# Designing a nanobody against a Halobacillus DUF1878 protein

The target was a DUF1878 family protein from Halobacillus, or possibly one domain of it.

Target sequence: MEREDSYKDLHFQVHLLLNVKEMKHYPFTQMVIKHGLTEAEYLETIRLFEELEHTYEQDQEDGLIDHSPLLIHFAGMLCYKMPVEATIMAMYEENIHPSLTDRLLKLIRI

The site was largely helical, with a mostly hydrophobic stretch from Pro69 to Met77, the acidic Asp66 in a neighbouring loop, and a further patch around Val84, Glu85 and Ile108. The binder was a 126-residue nanobody.

Starting sequence: QVQLQESGGGLVQAGGSLRLSCAASERFLGGILDGWFRQGPGKEREFAAAIDVDGGSTYYADSVKGRFTISRDNDKNTVYLQMNSLKPDDTAVYYCAALNIQRLQDSGGVEITFYWGQGTQVTVSS

The two are predicted to dock like this:
């Protein structure tokens, strides 16, 4: 039996734990696990969110009204494993960067 | 299905100018934004510029503001990136991209599609 089989059992056990009632409040975290993001991909995703939140805050301080470029920047830089709309919805439900997330939701609902 | 094709890349000396083009295979009737991204040697891909569907609004990363100008010609289904005052740090593969958002009438939801070009190399020598 190869080492990969024992890691598959651990992966299954982690996923079993994530299906407990309390995890329904963490849809973004579940998405990261279910889509199999590596730690590097996860950290890159977190950095993207932080960069865009900073950009959004700066744009608001500068008086910009049109925030459409946040959406193309988000969509173009988001990890390929993460669908754009589903990720924004998951961020919203998990309350991740809520100011940025609310803006992104409004941009996709036009 | 929409296909994007960049052109206009090449070798240019620092301080020079270059104009990139991104031609779409079909009219961008559903496109909301078009943009340019770039990836330099040993670097992660980064956002450079975007323009909305009617060409009225343009957006730039801080690293290119004042030097790059994005524009579009809807009759030709083409987006341009005029790059002036080029620096060695601008060396990268430049990718055009298009974001399409389609409203689903039956459910009130949306469908988001993101298209990438193949990339064109820009090399800025000192």
């Amino acid at each position: 039996m190869e080492r990969e089989d024992s890691y598959k059992d651990l992966h299954f056990q982690v996923h079993l734990l994530l299906n407990v009632k309390e995890m329904k409040h963490y849809p973004f975290t579940q998405m990261v696990i279910k889509h199999g993001l590596t730690e590097a991909e996860y950290l890159e995703t977190i950095r993207l969110f932080e960069e865009l939140e900073h950009t959004y805050e700066q744009d608001q301080e500068d008086g910009l009204i049109d925030h459409s470029p946040l959406l193309i920047h988000f969509a173009g830089m988001l990890c390929y494993k993460m669908p754009v709309e589903a990720t924004i919805m998951a961020m919203y439900e998990e309350n991740i960067h809520p100011s940025l997330t609310d803006r992104l939701l409004k941009l996709i609902r036009i | 299905q929409v296909q994007l094709q960049e052109s206009g890349g090449g070798l240019v000396q620092a301080g020079g100018s270059l104009r990139l083009s991104c031609a779409a295979s079909e009219r961008f009737l559903g496109g909301i934004l078009d943009g340019w991204f770039r990836q330099g040697p040993g670097k992660e891909r980064e956002f450079a510029a975007a323009i909305d569907v009617d060409g009225g609004s343009t957006y730039y990363a801080d690293s290119v503001k004042g030097r790059f100008t994005i524009s579009r010609d809807n009759d030709k289904n083409t987006v341009y990136l005029q790059m002036n005052s080029l620096k060695p740090d601008d060396t990268a593969v430049y990718y055009c991209a298009a974001l399409n958002i389609q409203r689903l009438q039956d459910s009130g939801g949306v469908e988001i599609t993101f298209y990438w070009g193949q990339g064109t190399q820009v090399t800025v020598s000192s």

Numbering is sequential along each chain and follows no antibody scheme. All structures and outcomes here were computed, and no affinity was measured. Each candidate was compared with the working design, the best one up to that point. Mutations always refer to the binder.

## 1. L33I/D52S

Leu33 in CDR1 lay against target Ser68 and Ile72, while Asp52 in CDR2 sat near target Asp66. This candidate brought a large predicted gain and became the working design.

Ile33 kept its partners and added target Leu71, whereas Ser52 only grazed the surface. Binder Ser57 and Arg103 also gained contacts. Relief of repulsion between the aspartates probably helped, though better packing may have contributed.

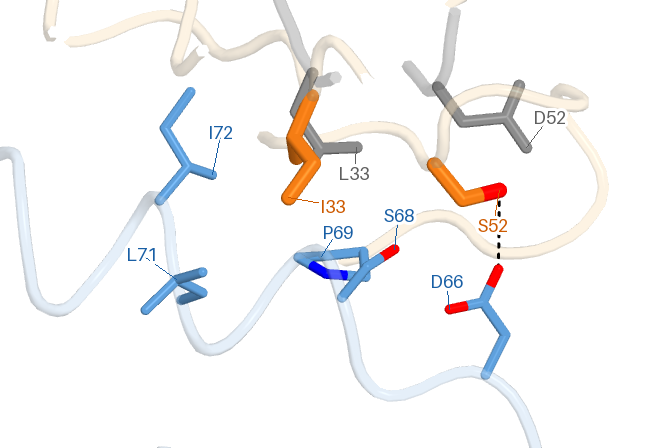
L33I/D52S beside target Asp66, Ser68, Leu71 and Ile72, with old side chains gray, new ones orange and target residues blue. These views use one predicted model apiece and draw its polar contacts as dashes; a bond that most other predictions lack is treated as absent in the text.

## 2. G35Y/S52A/L99Q

Gly35 in CDR1 skimmed target Ile72, Ser52 lay loosely by target Asp66, and Leu99 in CDR3 covered target Leu71, Ile72 and Ala75. The candidate was far less likely to bind, by the model.

No reliable pose emerged. Tyrosine may not have fitted in glycine's space, and polar glutamine seemed poorly suited to a hydrophobic patch.

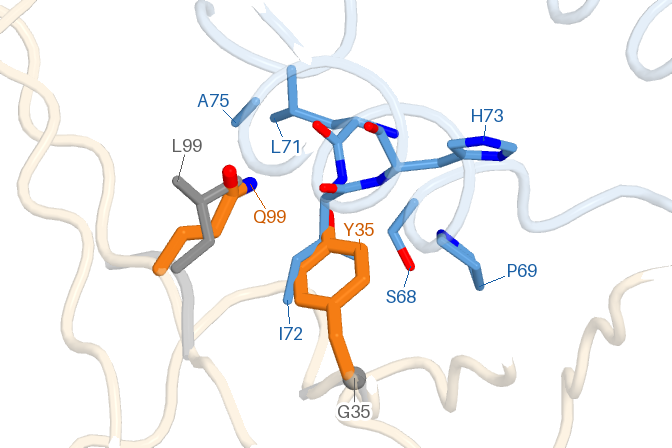
L99Q and G35Y laid onto the earlier pose, near target Leu71, Ile72 and Ala75.

## 3. D34V/V110T/F114I

Asp34 in CDR1 hardly reached target Ile72. In CDR3, Val110 met target Glu85 and Ile108, and Phe114 covered target Ile72, Ala75 and Gly76. The candidate was predicted to bind more tightly, and all three mutations were kept.

Thr110 hydrogen-bonded to the backbone of target Ile108, Ile114 rested on target Ala75 alone, and Val34 stayed marginal. The new bond, or removing a charge near hydrophobic surface, could explain the gain.

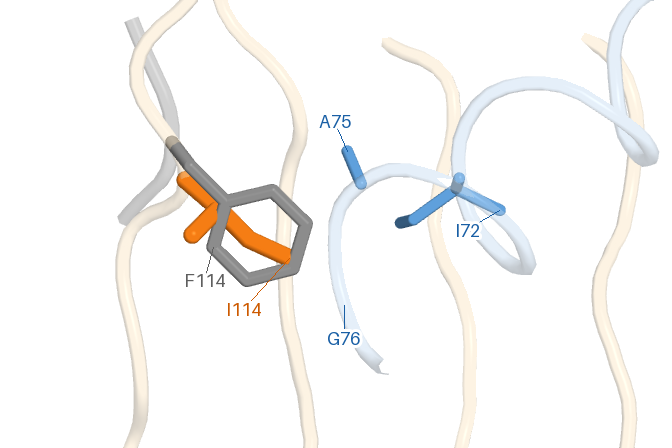
F114I beside target Ile72, Ala75 and Gly76.

## 4. S52R/I114A

In the working design, Ser52 now hydrogen-bonded to target Asp66 and touched Pro69, while Ile114 met target Ala75. A large predicted loss followed.

Arg52 bonded to target Ser68 instead of pairing with Asp66, and Ala114 made no lasting contact. Binder Ala50 lost target Pro69, and binder Ser57 lost its bond to the target's Asp66 backbone. The long arginine may have displaced CDR2.

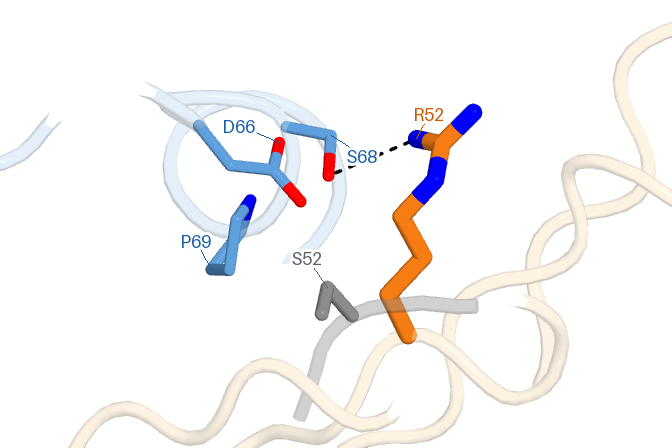
S52R beside target Asp66, Ser68 and Pro69.

## 5. A50Y/L99K

Ala50 in CDR2 sat against target Pro69, and Leu99 against target Leu71 and Ile72. The pair was predicted to weaken binding.

Tyr50 added target Ile72, but Lys99 lost Leu71. Binder Tyr59 gained contacts while binder Ile33 and Ser57 lost some. The larger ring may have shifted the interface, and lysine probably suited the hydrophobic patch less well.

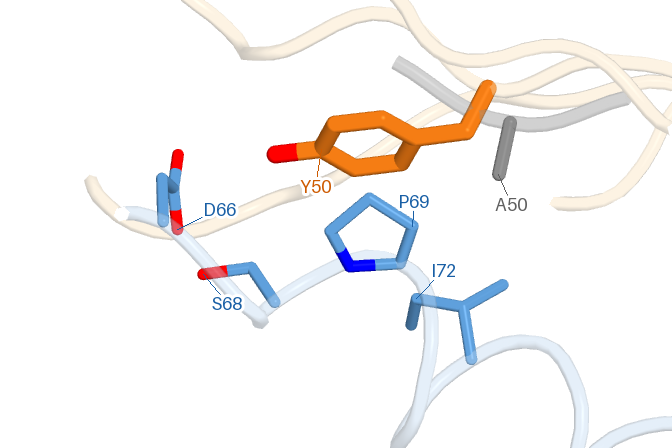
A50Y beside target Pro69 and Ile72.

## 6. V34L/S52G/L99K

Val34 brushed target Ile72, Ser52 bonded to target Asp66, and Leu99 covered target Leu71 and Ile72. This combination was predicted to bind worse.

Leu34 remained peripheral and Gly52 lost the hydrogen bond. Lys99 kept its packing and formed a salt bridge with target Glu85, yet binder Ile112 left target Val84 and Ile108. The new charge pair apparently could not offset the losses.

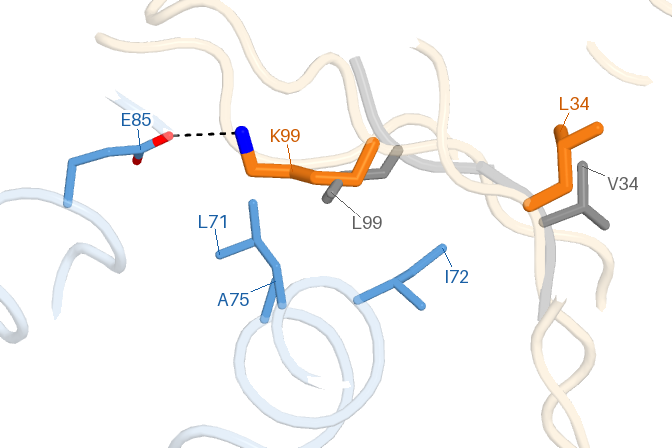
L99K and V34L near target Leu71, Ile72 and Glu85.

## 7. S52H/I114A

Ser52 engaged target Asp66 and Pro69, and Ile114 lay on target Ala75. The candidate was predicted to bind much more weakly.

His52 only grazed the target, Ala114 again had no stable partner, and binder Ser57 lost its bond to the target backbone. Since candidate 4 shared I114A, bulk at 52 could not be separated from lost packing at 114.

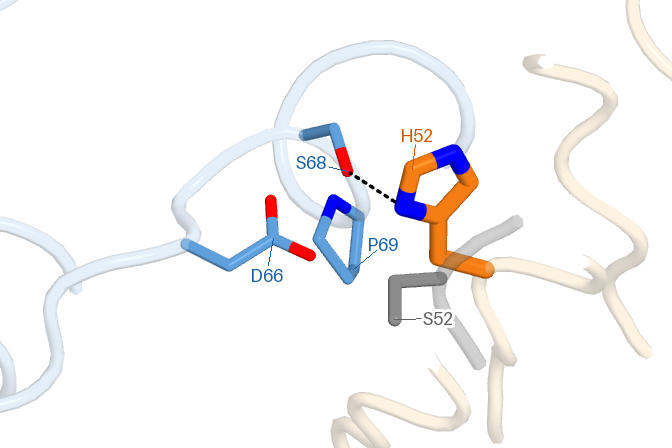
S52H beside target Asp66, Ser68 and Pro69.

## 8. I51W/T110M

Ile51 in CDR2 scarcely met target Pro69, while Thr110 bonded to the backbone of target Ile108. The result was a predicted loss.

Trp51 found no steady partner, and Met110 touched target Ile108 without bonding. Binder Ser57 and Arg103 also lost bonds to the target backbone, suggesting that both loops had been disturbed.

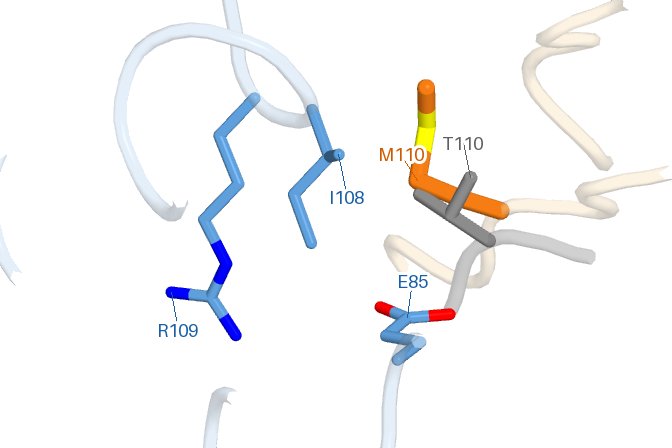
T110M beside target Glu85, Ile108 and Arg109.

## 9. S57G/G109D/T110R

Ser57 in CDR2 touched target Asp66 and Pro69 and bonded to the Asp66 backbone. In CDR3, Gly109 had no regular partner, and Thr110 bonded to target Ile108. Predicted binding was essentially unchanged, so the working design stayed.

Gly57 barely reached the target, and binder Asp109 made no steady contact. Arg110 bonded to the backbone of target Ile108, Arg109 and Ile110, perhaps balancing the bonds lost at binder positions 57 and 103.

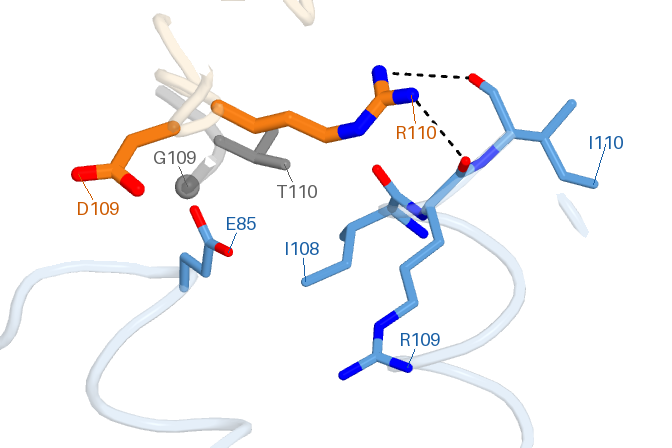
T110R and G109D near target Ile108, Arg109 and Ile110.

## 10. A50I/T110A

Ala50 rested on target Pro69, and Thr110 bonded to the target's Ile108 backbone. By the model, this candidate was much less likely to bind.

It could not be placed with confidence. Branched isoleucine may have crowded target Pro69, while alanine lacked threonine's hydroxyl.

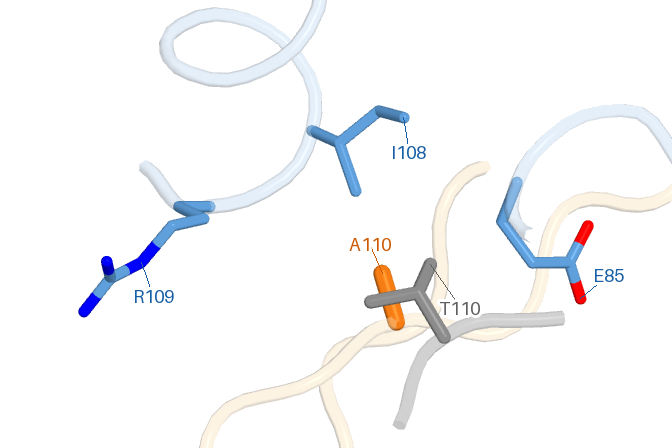
T110A near target Glu85, Ile108 and Arg109.

## 11. I33F/R103K

Ile33 touched target Ser68 and Ile72, and Arg103 in CDR3 bonded to the backbone of target Ile108 and Arg109. These mutations were predicted to weaken binding greatly.

Phe33 kept the same partners, but Lys103 only skimmed the target's C-terminus. Binder Ser57 and Tyr59 also lost hydrogen bonds. The ring may have shifted the pose, or lysine may have replaced arginine's bonding poorly.

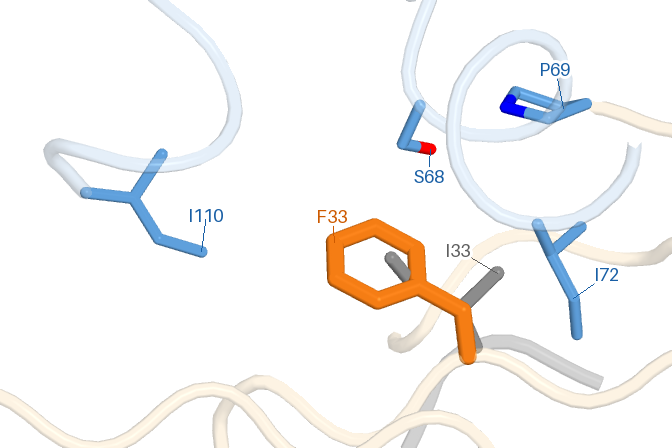
I33F beside target Ser68 and Ile72.

## 12. G35D/D54I

Gly35 lay just within reach of target Ile72, and Asp54 in CDR2 was close to the like-charged target Asp66. The predicted loss was large.

No dependable pose was found, despite the removal of a possible repulsion. Aspartate at 35 may have put both bulk and charge beside target Ile72.

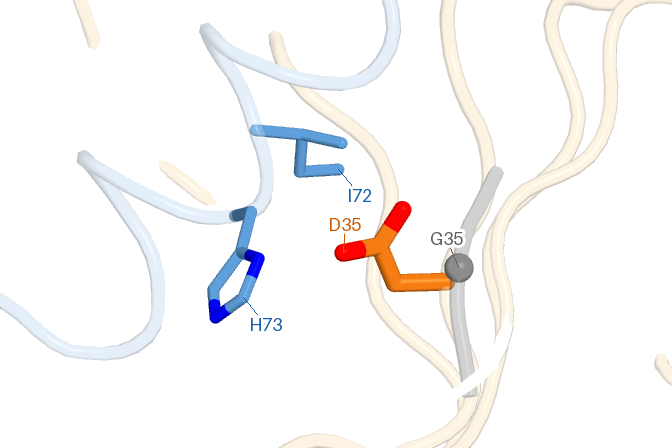
G35D near target Ile72 and His73.

## 13. I32A/I112L

Ile32 in CDR1 by now had no consistent contact, while Ile112 in CDR3 sat on target Val84 and Ile108. Predicted to bind better, this candidate became the working design.

Ala32 stayed off the target, and Leu112 reached target Leu71, Glu85 and Ile108. Leucine's different branching may have fitted this patch better, though an indirect effect of Ala32 remained possible.

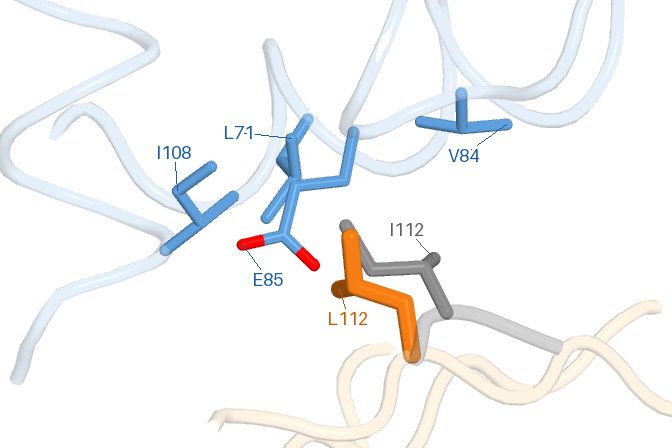
I112L among target Leu71, Val84, Glu85 and Ile108.

## 14. S52N/Y59N

Ser52 now touched only target Pro69. Tyr59 in CDR2 spread over target Thr55, Asp59, Pro69 and Leu70, bonding to target Asp59 and His67. The pair gave a predicted gain and was carried forward.

Asn52 hydrogen-bonded to target Asp66 and lay against it and Pro69. Binder Asn59 retained the bond to target Asp59 and the Pro69 contact. Binder Asp54 no longer sat close to target Asp66, and Ile114 gained target Ile72. Compact, neutral amides plausibly suited this acidic edge.

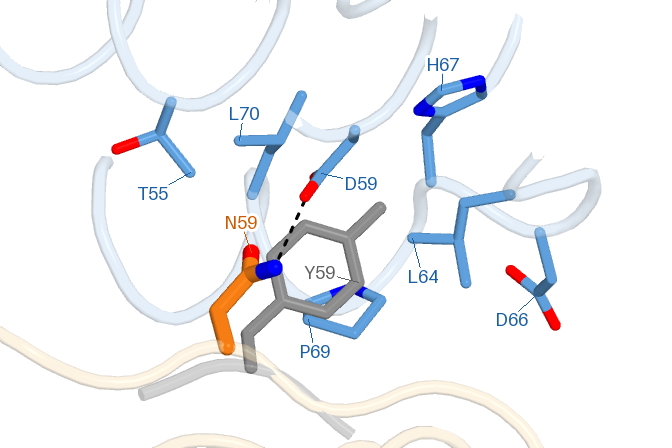
Y59N near target Thr55, Asp59, His67, Pro69 and Leu70.

## 15. S57D/A97F/R103K

Ser57 met target Leu64, Asp66 and Pro69 and bonded to the Asp66 backbone. In CDR3, Ala97 grazed target Ile72, and Arg103 no longer had a steady partner. The candidate was predicted to bind far worse.

Asp57 put negative charge beside target Asp66. Phe97 covered target Ile72, Ala75 and Gly76, while binder Ile114 lost its packing there. Lys103 bonded to the target's Ile110 backbone. Repulsion and crowding probably outweighed the added contacts.

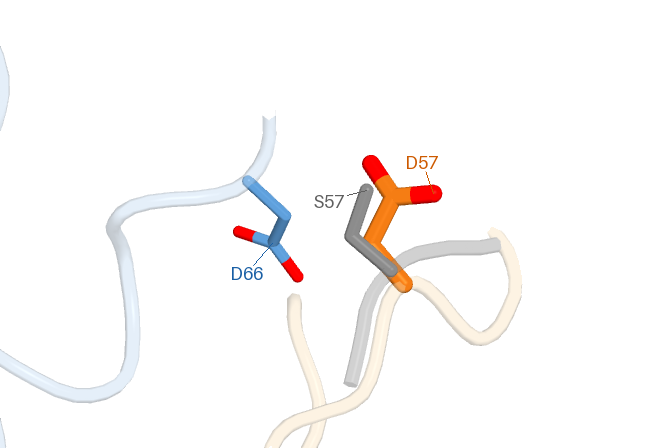
S57D beside target Asp66, with the old binder laid onto the new pose.

## 16. S57L/I114F

Ser57 bonded to the target's Asp66 backbone, and Ile114 touched target Ile72 and Ala75. This candidate was predicted to bind more weakly.

Leu57 preserved the packing but lost the bond, while Phe114 added target Gly76. The missing bond may have mattered because, unlike in candidate 9, no new bonds compensated for it.

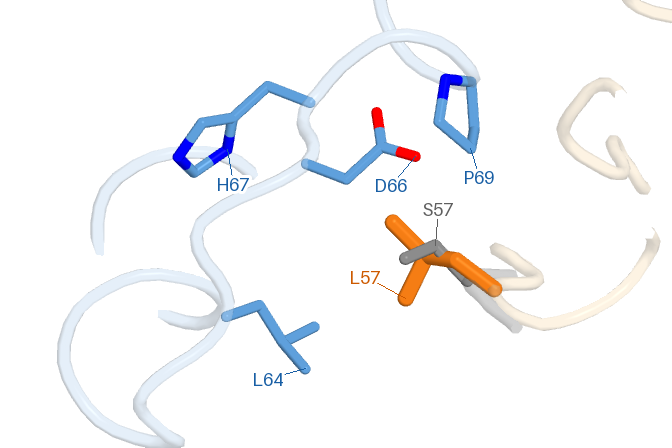
S57L beside target Leu64, Asp66 and Pro69.

## 17. T58P/T110L

Thr58 in CDR2 only brushed target Pro69, as Thr110 now did target Glu85. The mutations produced a predicted loss.

Leu110 touched target Ile108 and made a backbone bond to Glu85. Pro58 had no stable contact, and binder Ser57 lost both its bond and its packing on target Pro69. Binder Ile114 also left target Ile72. Proline may have distorted CDR2.

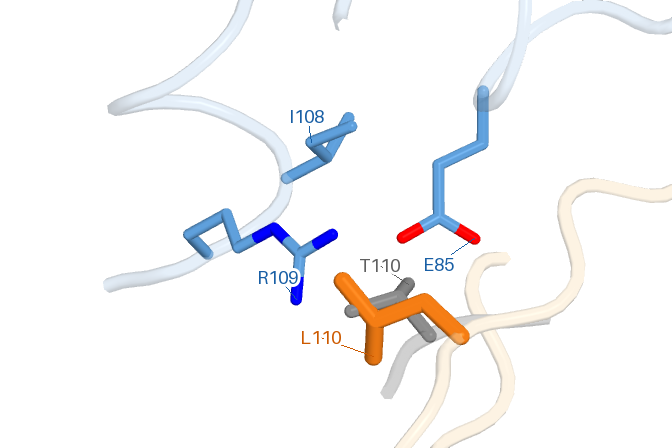
T110L beside target Glu85 and Ile108.

## 18. G35V/E111A

Gly35 lightly touched target Ile72, and Glu111 in CDR3 lightly touched target Glu85. The model made this candidate far less likely to bind.

Its pose was unresolved. Every replacement of Gly35 had ended this way, suggesting little room for a side chain, although each came with other mutations.

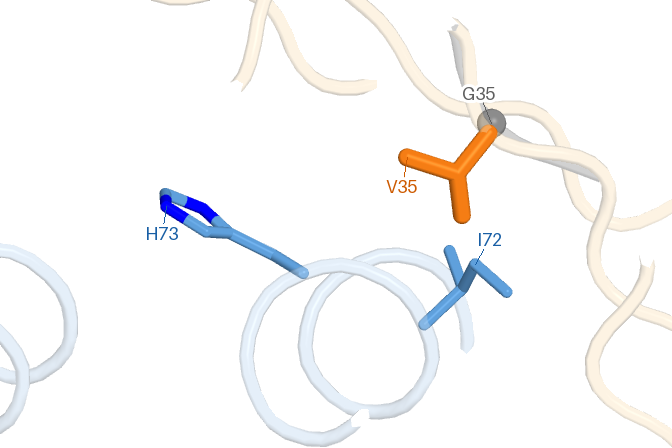
G35V laid onto the earlier pose, near target Ile72 and His73.

## What the predictions favor

The best design was candidate 14, carrying L33I/D34V/I32A/D52N/Y59N/V110T/I112L/F114I. It had a confident modelled interface and was predicted to bind far better than the start.

Final sequence: QVQLQESGGGLVQAGGSLRLSCAASERFLGGAIVGWFRQGPGKEREFAAAINVDGGSTNYADSVKGRFTISRDNDKNTVYLQMNSLKPDDTAVYYCAALNIQRLQDSGGTELTIYWGQGTQVTVSS

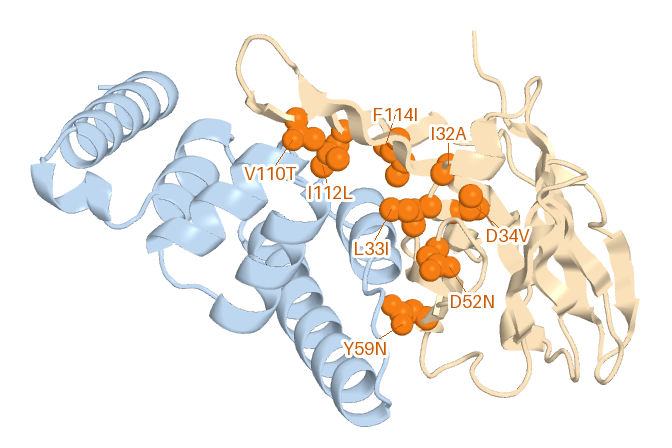
The final complex, with the target pale blue, the binder pale orange and side chains differing from the start as orange spheres.

Because mutations came in groups, preferences at single positions remained inferences. Over the target's Leu71 to Met77 stretch, the predictions favored aliphatic side chains at binder positions 33, 99 and 114, supported by framework Phe37, Phe47 and Trp116, which were never varied. Binder Leu112 extended the hydrophobic contact to target Val84 and Ile108. Nearby, threonine or arginine at binder 110 was tolerated.

Around target Asp59, Asp66 and Pro69, the predictions favored compact, neutral hydrogen-bonding residues: binder Asn52, Ser57 and Asn59, with a small Ala50 against the proline. They argued against acids at binder 52 or 57, bulk at 50 or 52, replacing Gly35, putting lysine or glutamine at 99, and trimming 114 to alanine.